Q: The target is an ANTAR domain-containing protein from Lentzea, or possibly one domain of it: MATELDEPSSRQQRAIALEKLDNAVCTALAGIDEDEARRGLQEALAGCSAVHASVSPQVMGCVEAAGEHLRYGERMEARMLLTLAHRLLSRVSRPMAVPAPSTPGDVVLGR

The starting binder is an antibody Fv, numbered sequentially along each chain: VH: QVQLQQSDAELVKPGASVKISCKASGYSFIFFFMHWAKQKPEQGLEWIGYIFPLIGETKYNEKFKGKATLTADKSSSTAYMQLNSLTSEDSAVYFCKRHRRGHWGQGTTLTVSS VL: DIQMTQSPASLSVSVGETVTITCRASENIDSDLAWYQQKQGKSPQLLVYAASNLVDGVPSRFSGSGSGTQYSLKINSLQSEDFGSYYCQHYNWDPQTFGGGTRLEIK

Modelled complex:
């Protein structure tokens, strides 16, 4: 066995890629630089693709739409989409210990 | 290839309600906000509000609260705006649009006449 | 609510002239401002977003500038296809109000 050592399995590599995507989402939520946020999201999505991590259609849609809003400086719409993406990603990985302080408006929930 | 097809012009009486539709194609409908705007000749554009179809969240210009109700049908990729208690002041062209760069619908002319 | 004051309301100019349209916001909108062109009987078309970013395909004779509460759209060397109506809109907070518009007509 030339390489029985601690190389991450395909499942571990995909889990790591999904965690990096969630980290990029959280970083985008915390930052104010739209271009840096878009780059981080794009890089994390590419990382998921490179290891064939299965990004759900809902997460993919939210992240891509958020990137388009960020391109036009539409921060509030992007934050709503990224908050939802984070919540969806948390159901696949470790639960987030800190609630997002700038959550989407609760107009629907507050009715 | 993004297209927003709005329903036909409406002629209605004062006090009635109308429901204008905006059918989307060429993109993932539920992940993008759908905005609505009102335009009267000579008076320019007014923002009515938006709906985020994925979760049904809406926001309204205070001027249109109680006048307009925004809904979306995810399965048909169609957004709706209902206008209630119509008066002549509601006579206008109404547009749907996907975010700022996105496409605008062709407009729906509403005429409120006795 | 953030009010947008757009000026002038109308302008008669000749092809080749340079035009400046202004919008003032009643409070800081942090460059969350768009400019639209609308031809008679057509839907509005986006020209500029984030105050100064030109949409792909819009001629370079158009430019947006400004920050805080003061914003401008400039059209250098006006062409015949540039006549129509122009609107600013902020999207900093709800409601996302439009300016009153500027009708640009051939002199």
């Amino acid at each position: 066995m030339a390489t029985e050592l601690d190389e991450p399995s395909s499942r571990q590599q995909r889990a790591i890629a999904l965690e990096k995507l969630d980290n990029a989402v959280c970083t985008a939520l915390a930052g104010i630089d739209e271009d840096e946020a878009r780059r981080g999201l794009q890089e994390a999505l590419a990382g998921c693709s490179a290891v064939h991590a299965s990004v759900s259609p809902q997460v993919m849609g939210c992240v891509e739409a958020a990137g388009e809003h960020l391109r036009y400086g539409e921060r509030m719409e992007a934050r709503m989409l990224l908050t939802l993406a984070h919540r969806l990603l948390s159901r696949v990985s470790r639960p987030m210990a800190v609630p997002a302080p700038s959550t989407p408006g609760d107009v629907v929930l507050g009715r | 290839q993004v297209q927003l097809q709005q329903s036909d012009a409406e002629l209605v009486k004062p006090g009635a309600s109308v429901k204008i539709s905006c059918k989307a194609s060429g993109y993932s409908f539920i992940f993008f906000f759908m905005h609505w705007a009102k335009q009267k000749p000579e008076q320019g554009l007014e923002w009515i509000g938006y709906i985020f179809p994925l979760i049904g969240e809406t926001k309204y210009n205070e001027k249109f609260k109680g006048k307009a109700t925004l809904t979306a049908d995810k399965s048909s990729s169609t957004a709706y705006m209902q206008l209630n208690s119509l008066t002549s002041e509601d006579s206008a062209v109404y547009f749907c649009k996907r975010h700022r760069r996105g496409h605008w619908g062709q407009g729906t002319t509403l005429t409120v006449s006795s | 609510d953030i009010q947008m004051t757009q000026s002038p309301a109308s302008l008669s100019v000749s092809v080749g002239e340079t035009v400046t349209i202004t919008c003032r916001a009643s409070e800081n909108i942090d460059s969350d401002l768009a400019w639209y062109q609308q031809k008679q009987g057509k839907s509005p078309q986006l020209l500029v977003y984030a105050a100064s970013n030109l949409v792909d395909g819009v001629p370079s004779r158009f430019s947006g500038s400004g920050s805080g509460t003061q914003y401008s759209l400039k059209i250098n060397s006006l062409q015949s296809e540039d006549f129509g109506s122009y609107y600013c809109q902020h999207y900093n907070w709800d409601p996302q109000t439009f300016g009153g518009g500027t009708r640009l007509e051939i002199k």

Where is the site?

A: It spans mostly helical residues from target P57 to L88, with G73 and E74 in a loop. All structures and binding effects here, however plausible, are computed rather than measured. Each design is compared with the baseline, the best one so far.

Q: Does VL D56N+Q96R give the target a stronger partner than the starting design?

A: Yes, a stronger one is predicted, and it becomes the baseline. VL Q96 only grazes target E77, whereas arginine forms a salt bridge with it, although VL D30 loses its bridge to target R75. VL position 56 makes no steady contact either way, so the new charge pair is the likelier cause, but neither substitution is tested alone.

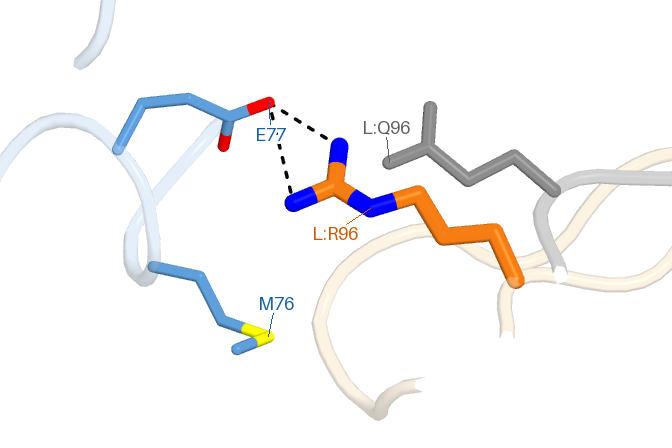
VL Q96R beside target M76 and E77, with the old side chain gray, the new one orange and target residues blue. Throughout, dashed lines are the polar contacts of just the one model drawn; some don't hold up in repeat predictions, and the text doesn't count them.

Q: Is binding diminished in the VH F31H+E57D design?

A: Yes, greatly diminished in the prediction, with no reliable placement on the target. In the baseline, VH F31 in CDR-H1 lies against target Q58, G61 and C62, and VH E57 against M80. A more polar ring or a shorter acid could each be responsible.

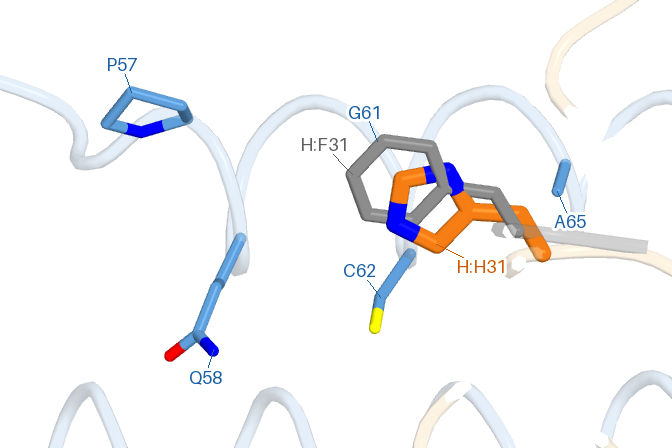
VH F31H with target P57, Q58, G61, C62 and A65.

Q: True or false: VH F33V would outperform the baseline.

A: False, it is expected to underperform. Valine in this CDR-H1 position keeps the ring's contacts with target E77 and M80 but misses L81, and VH E57 leaves M80. New contacts with target H69, R71 and Y72 apparently cannot replace that hydrophobic coverage.

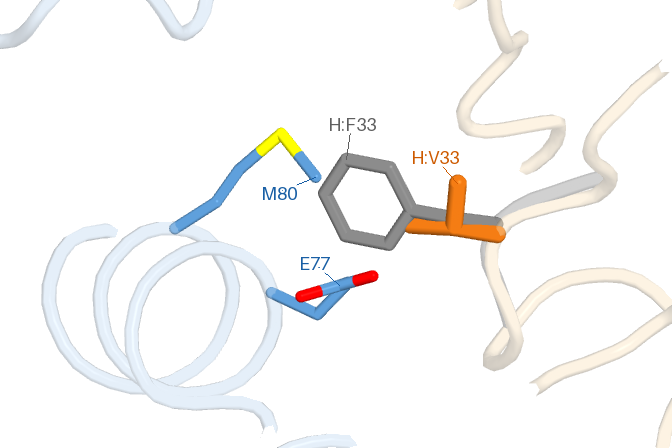
VH F33V with target E77 and M80, the old binder laid onto the new pose.

Q: With VH F32Y+F52Y, would the complex be more or less stable?

A: Far less stable, as modelled, and no dependable pose emerges. VH F32 normally rests on target A65 and E68, and VH F52 on L81 and L84. Either added hydroxyl might be crowded or buried without a hydrogen-bond partner.

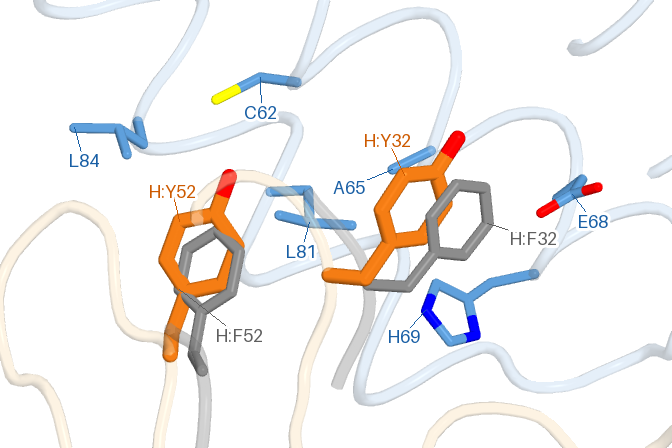
VH F52Y and F32Y with target C62, A65, E68, H69, L81 and L84.

Q: What's the effect of VH I55E on binding?

A: Negative, by prediction. The CDR-H2 isoleucine only brushes target L84, while glutamate lies against it and forms a salt bridge with target R87. Those gains don't explain the result, though stripping water from a charge beside leucine may cost more than the bridge returns.

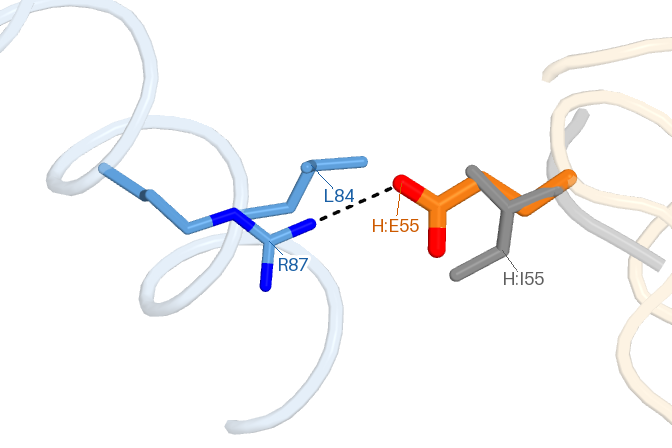
VH I55E with target L84 and R87.

Q: Does VH F31I give the target a stronger partner?

A: No, a much weaker one is predicted, with no trustworthy pose. Isoleucine is still hydrophobic, so that property alone seems insufficient. Target G61 has no side chain, and the surface it forms with Q58 and C62 probably suits a broad, flat ring.

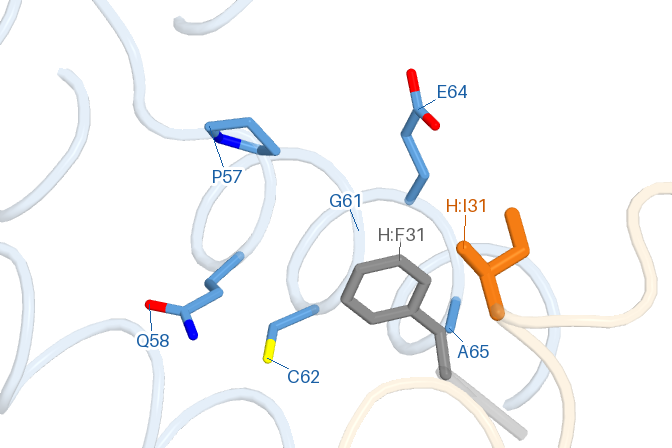
VH F31I with target P57, Q58, G61, C62, E64 and A65.

Q: Is binding diminished with VH F32L+Y50I?

A: Yes, predicted binding falls sharply and the placement becomes uncertain. The substitutions remove the VH F32 ring from target A65 and E68, and a CDR-H2 tyrosine that just reaches M80. F32 has more contact to lose, but the two effects cannot be separated.

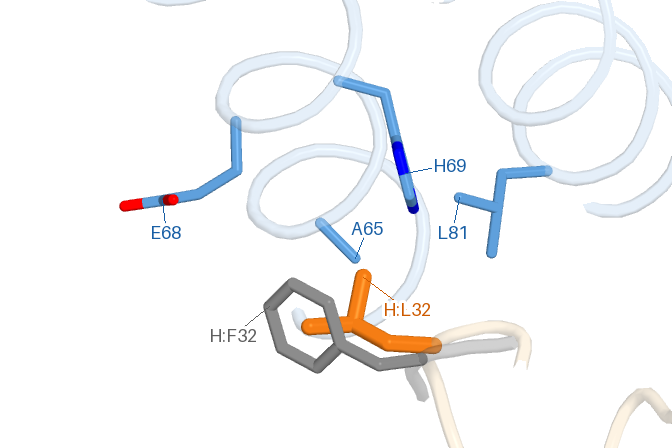
VH F32L with target A65, E68, H69 and L81, the variant laid onto the earlier design's pose.

Q: True or false: VH L54Q would outperform the baseline.

A: False, it is expected to underperform badly, without a credible pose. This CDR-H2 leucine only skims target Q58, C62 and L84, so its contacts hardly explain so large a drop. A polar amide may be unwelcome on this largely nonpolar patch.

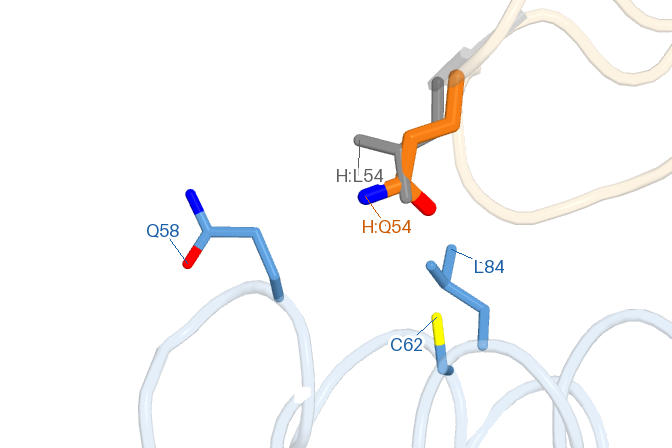
VH L54Q with target Q58, C62 and L84.

Q: Would VH Y50R+VL N92D make the complex more or less stable?

A: Less stable, as computed. The old residues lightly touch target M80 and R75 respectively, while both new ones graze M76 and form no salt bridge. VH H35 also loses a hydrogen bond to target E77. The added charges may cost something while earning little.

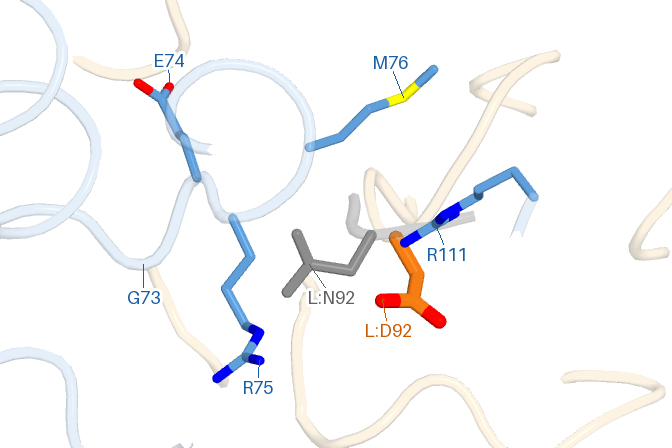
VL N92D with target G73, E74, R75, M76 and R111.

Q: What does VH R100G do to binding?

A: Positive is the prediction, and this becomes the baseline. The CDR-H3 arginine lies against target E74 and forms a salt bridge, while glycine keeps only the backbone hydrogen bond to it. The contacts don't explain the gain; glycine may relieve crowding or let the loop bend more easily.

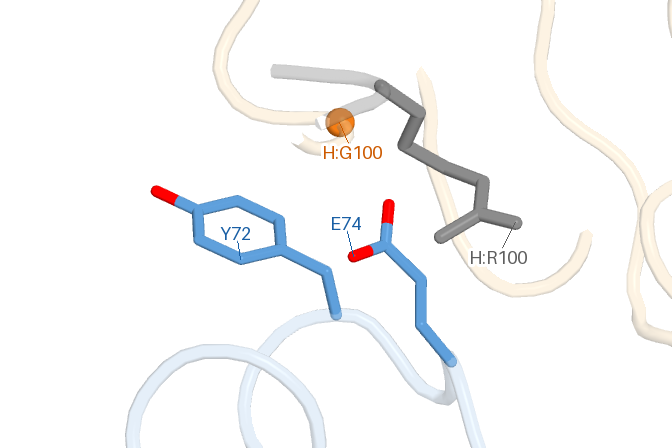
VH R100G with target Y72 and E74.

Q: Does VL Y49V give the target a stronger partner than this baseline?

A: No, it is modelled as weaker. This framework position touches target Y72 with either residue, but with valine, VH R101 loses Y72 and VH R98 loses its salt bridge to target E68. The larger ring may help hold CDR-H3 in place.

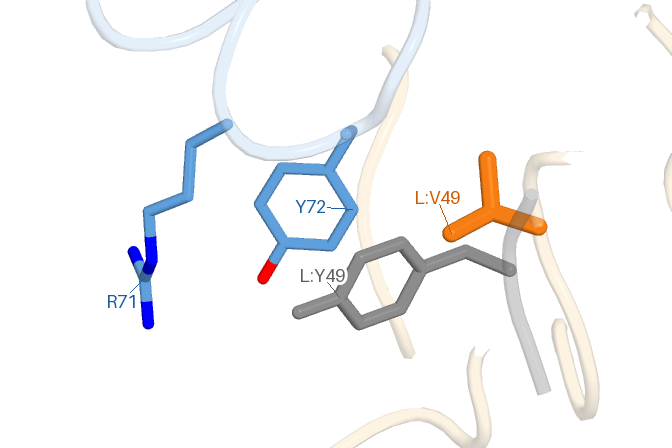
VL Y49V with target R71 and Y72.

Q: Is binding diminished with VH F52S+R101I?

A: Yes, severely in the prediction, and the pose is unresolved. In the baseline, VH F52 covers target L81 and VH R101 lies along Y72. Serine offers little hydrophobic surface and isoleucine lacks arginine's reach, so either could matter.

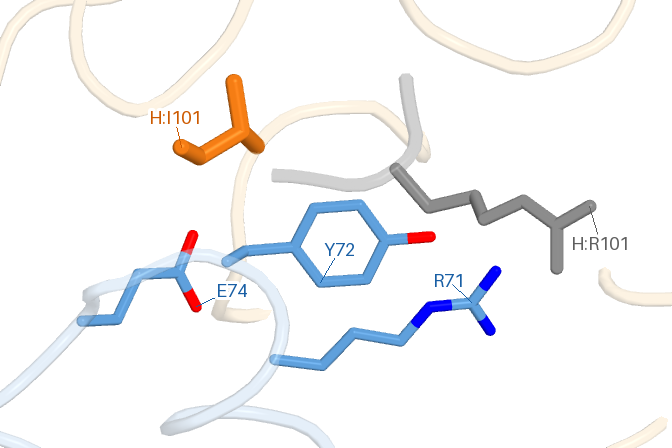
VH R101I with target R71, Y72 and E74, the variant laid onto the earlier design's pose.

Q: True or false: VL D30E would outperform the baseline.

A: False, the two are expected to roughly tie, so D30 stays. The CDR-L1 aspartate just reaches target R75, whereas the longer glutamate pairs with R111, and VH H99 gains a hydrogen bond to target E74. R111 ends the target chain and may be too mobile to add much.

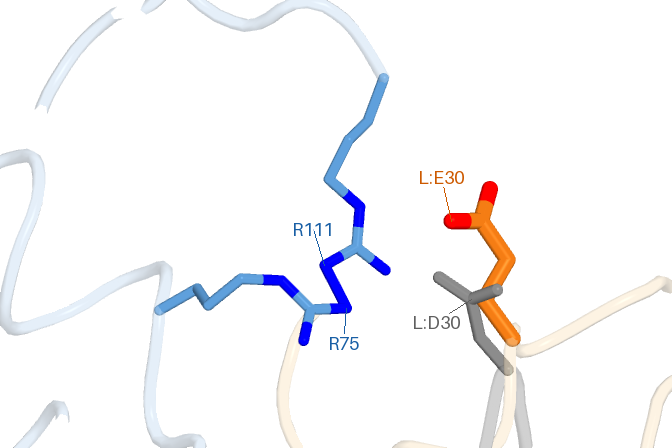
VL D30E with target R75 and R111.

Q: Would VH F31D+VL D30E make the complex more or less stable?

A: Much less stable, by prediction, with no settled pose. Since VL D30E alone changes little, VH F31D is the likely cause. It swaps the ring over target Q58, G61 and C62 for a small, charged group.

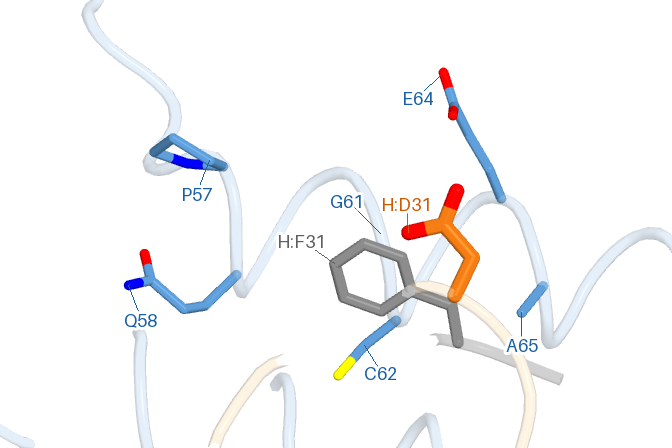
VH F31D with target P57, Q58, G61, C62, E64 and A65.

Q: What's the effect of VH L54F+H99T?

A: Positive, as computed, making this the baseline. Phenylalanine sits firmly on target Q58, C62 and L84, where leucine only skims the latter two. VH F52 gains M80 and L84, and VH I55 gains L84. Threonine merely brushes target H69, E74 and E77, where histidine rests against H69 and E74. Fuller hydrophobic packing is a plausible reason, but neither substitution is isolated.

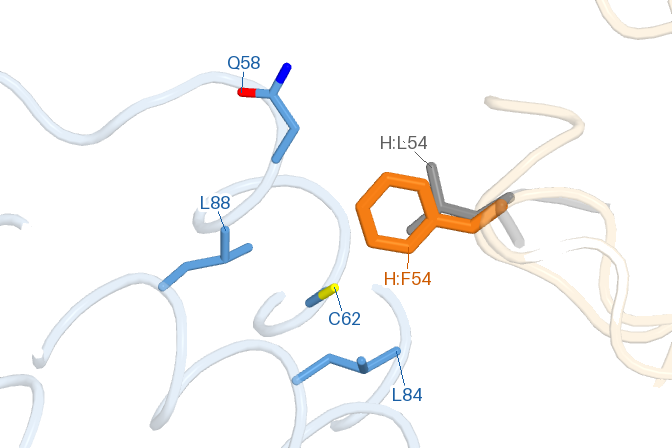
VH L54F with target Q58, C62, L84 and L88.

Q: Which design is best overall?

A: That one, carrying VH L54F+H99T+R100G and VL D56N+Q96R. It has a confidently modelled interface and is predicted to bind far better than the start: VH: QVQLQQSDAELVKPGASVKISCKASGYSFIFFFMHWAKQKPEQGLEWIGYIFPFIGETKYNEKFKGKATLTADKSSSTAYMQLNSLTSEDSAVYFCKRTGRGHWGQGTTLTVSS VL: DIQMTQSPASLSVSVGETVTITCRASENIDSDLAWYQQKQGKSPQLLVYAASNLVNGVPSRFSGSGSGTQYSLKINSLQSEDFGSYYCQHYNWDPRTFGGGTRLEIK

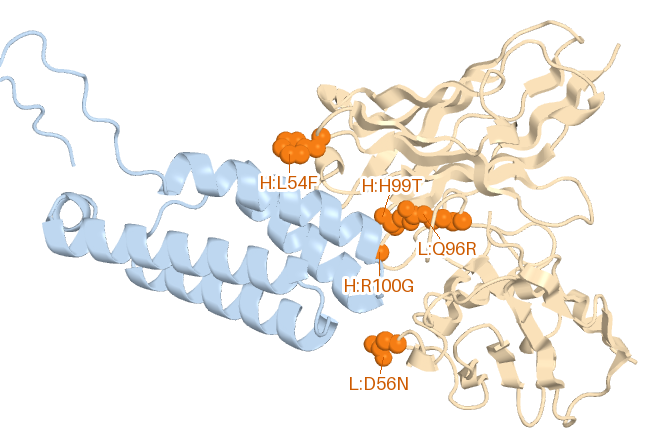
The whole final complex, target pale blue and binder pale orange, with side chains that differ from the start as orange spheres.

Q: What does this target want from a binder?

A: The predictions favor phenylalanines on its helices: VH F31 over Q58, G61 and C62, and VH F33 over E77, M80 and L81. VH F32 on A65 and E68, and VH F52 and F54 around L84, fit that pattern, though each is tested only alongside another substitution.

Around the target's loop, they favor VL Y49 and VH R101 against Y72, VL Y91 by Y72 and E74, and glycine at VH 100, whose backbone bonds to E74. The best design also pairs VH R98 with target E68, VL R96 with E77, and VL D30 and D32 with R75.

They disfavor shrinking the rings at VH 31, VH 33 and VL 49, or placing polar side chains at VH 54 and 55. An extra salt bridge is no guarantee of better predicted binding.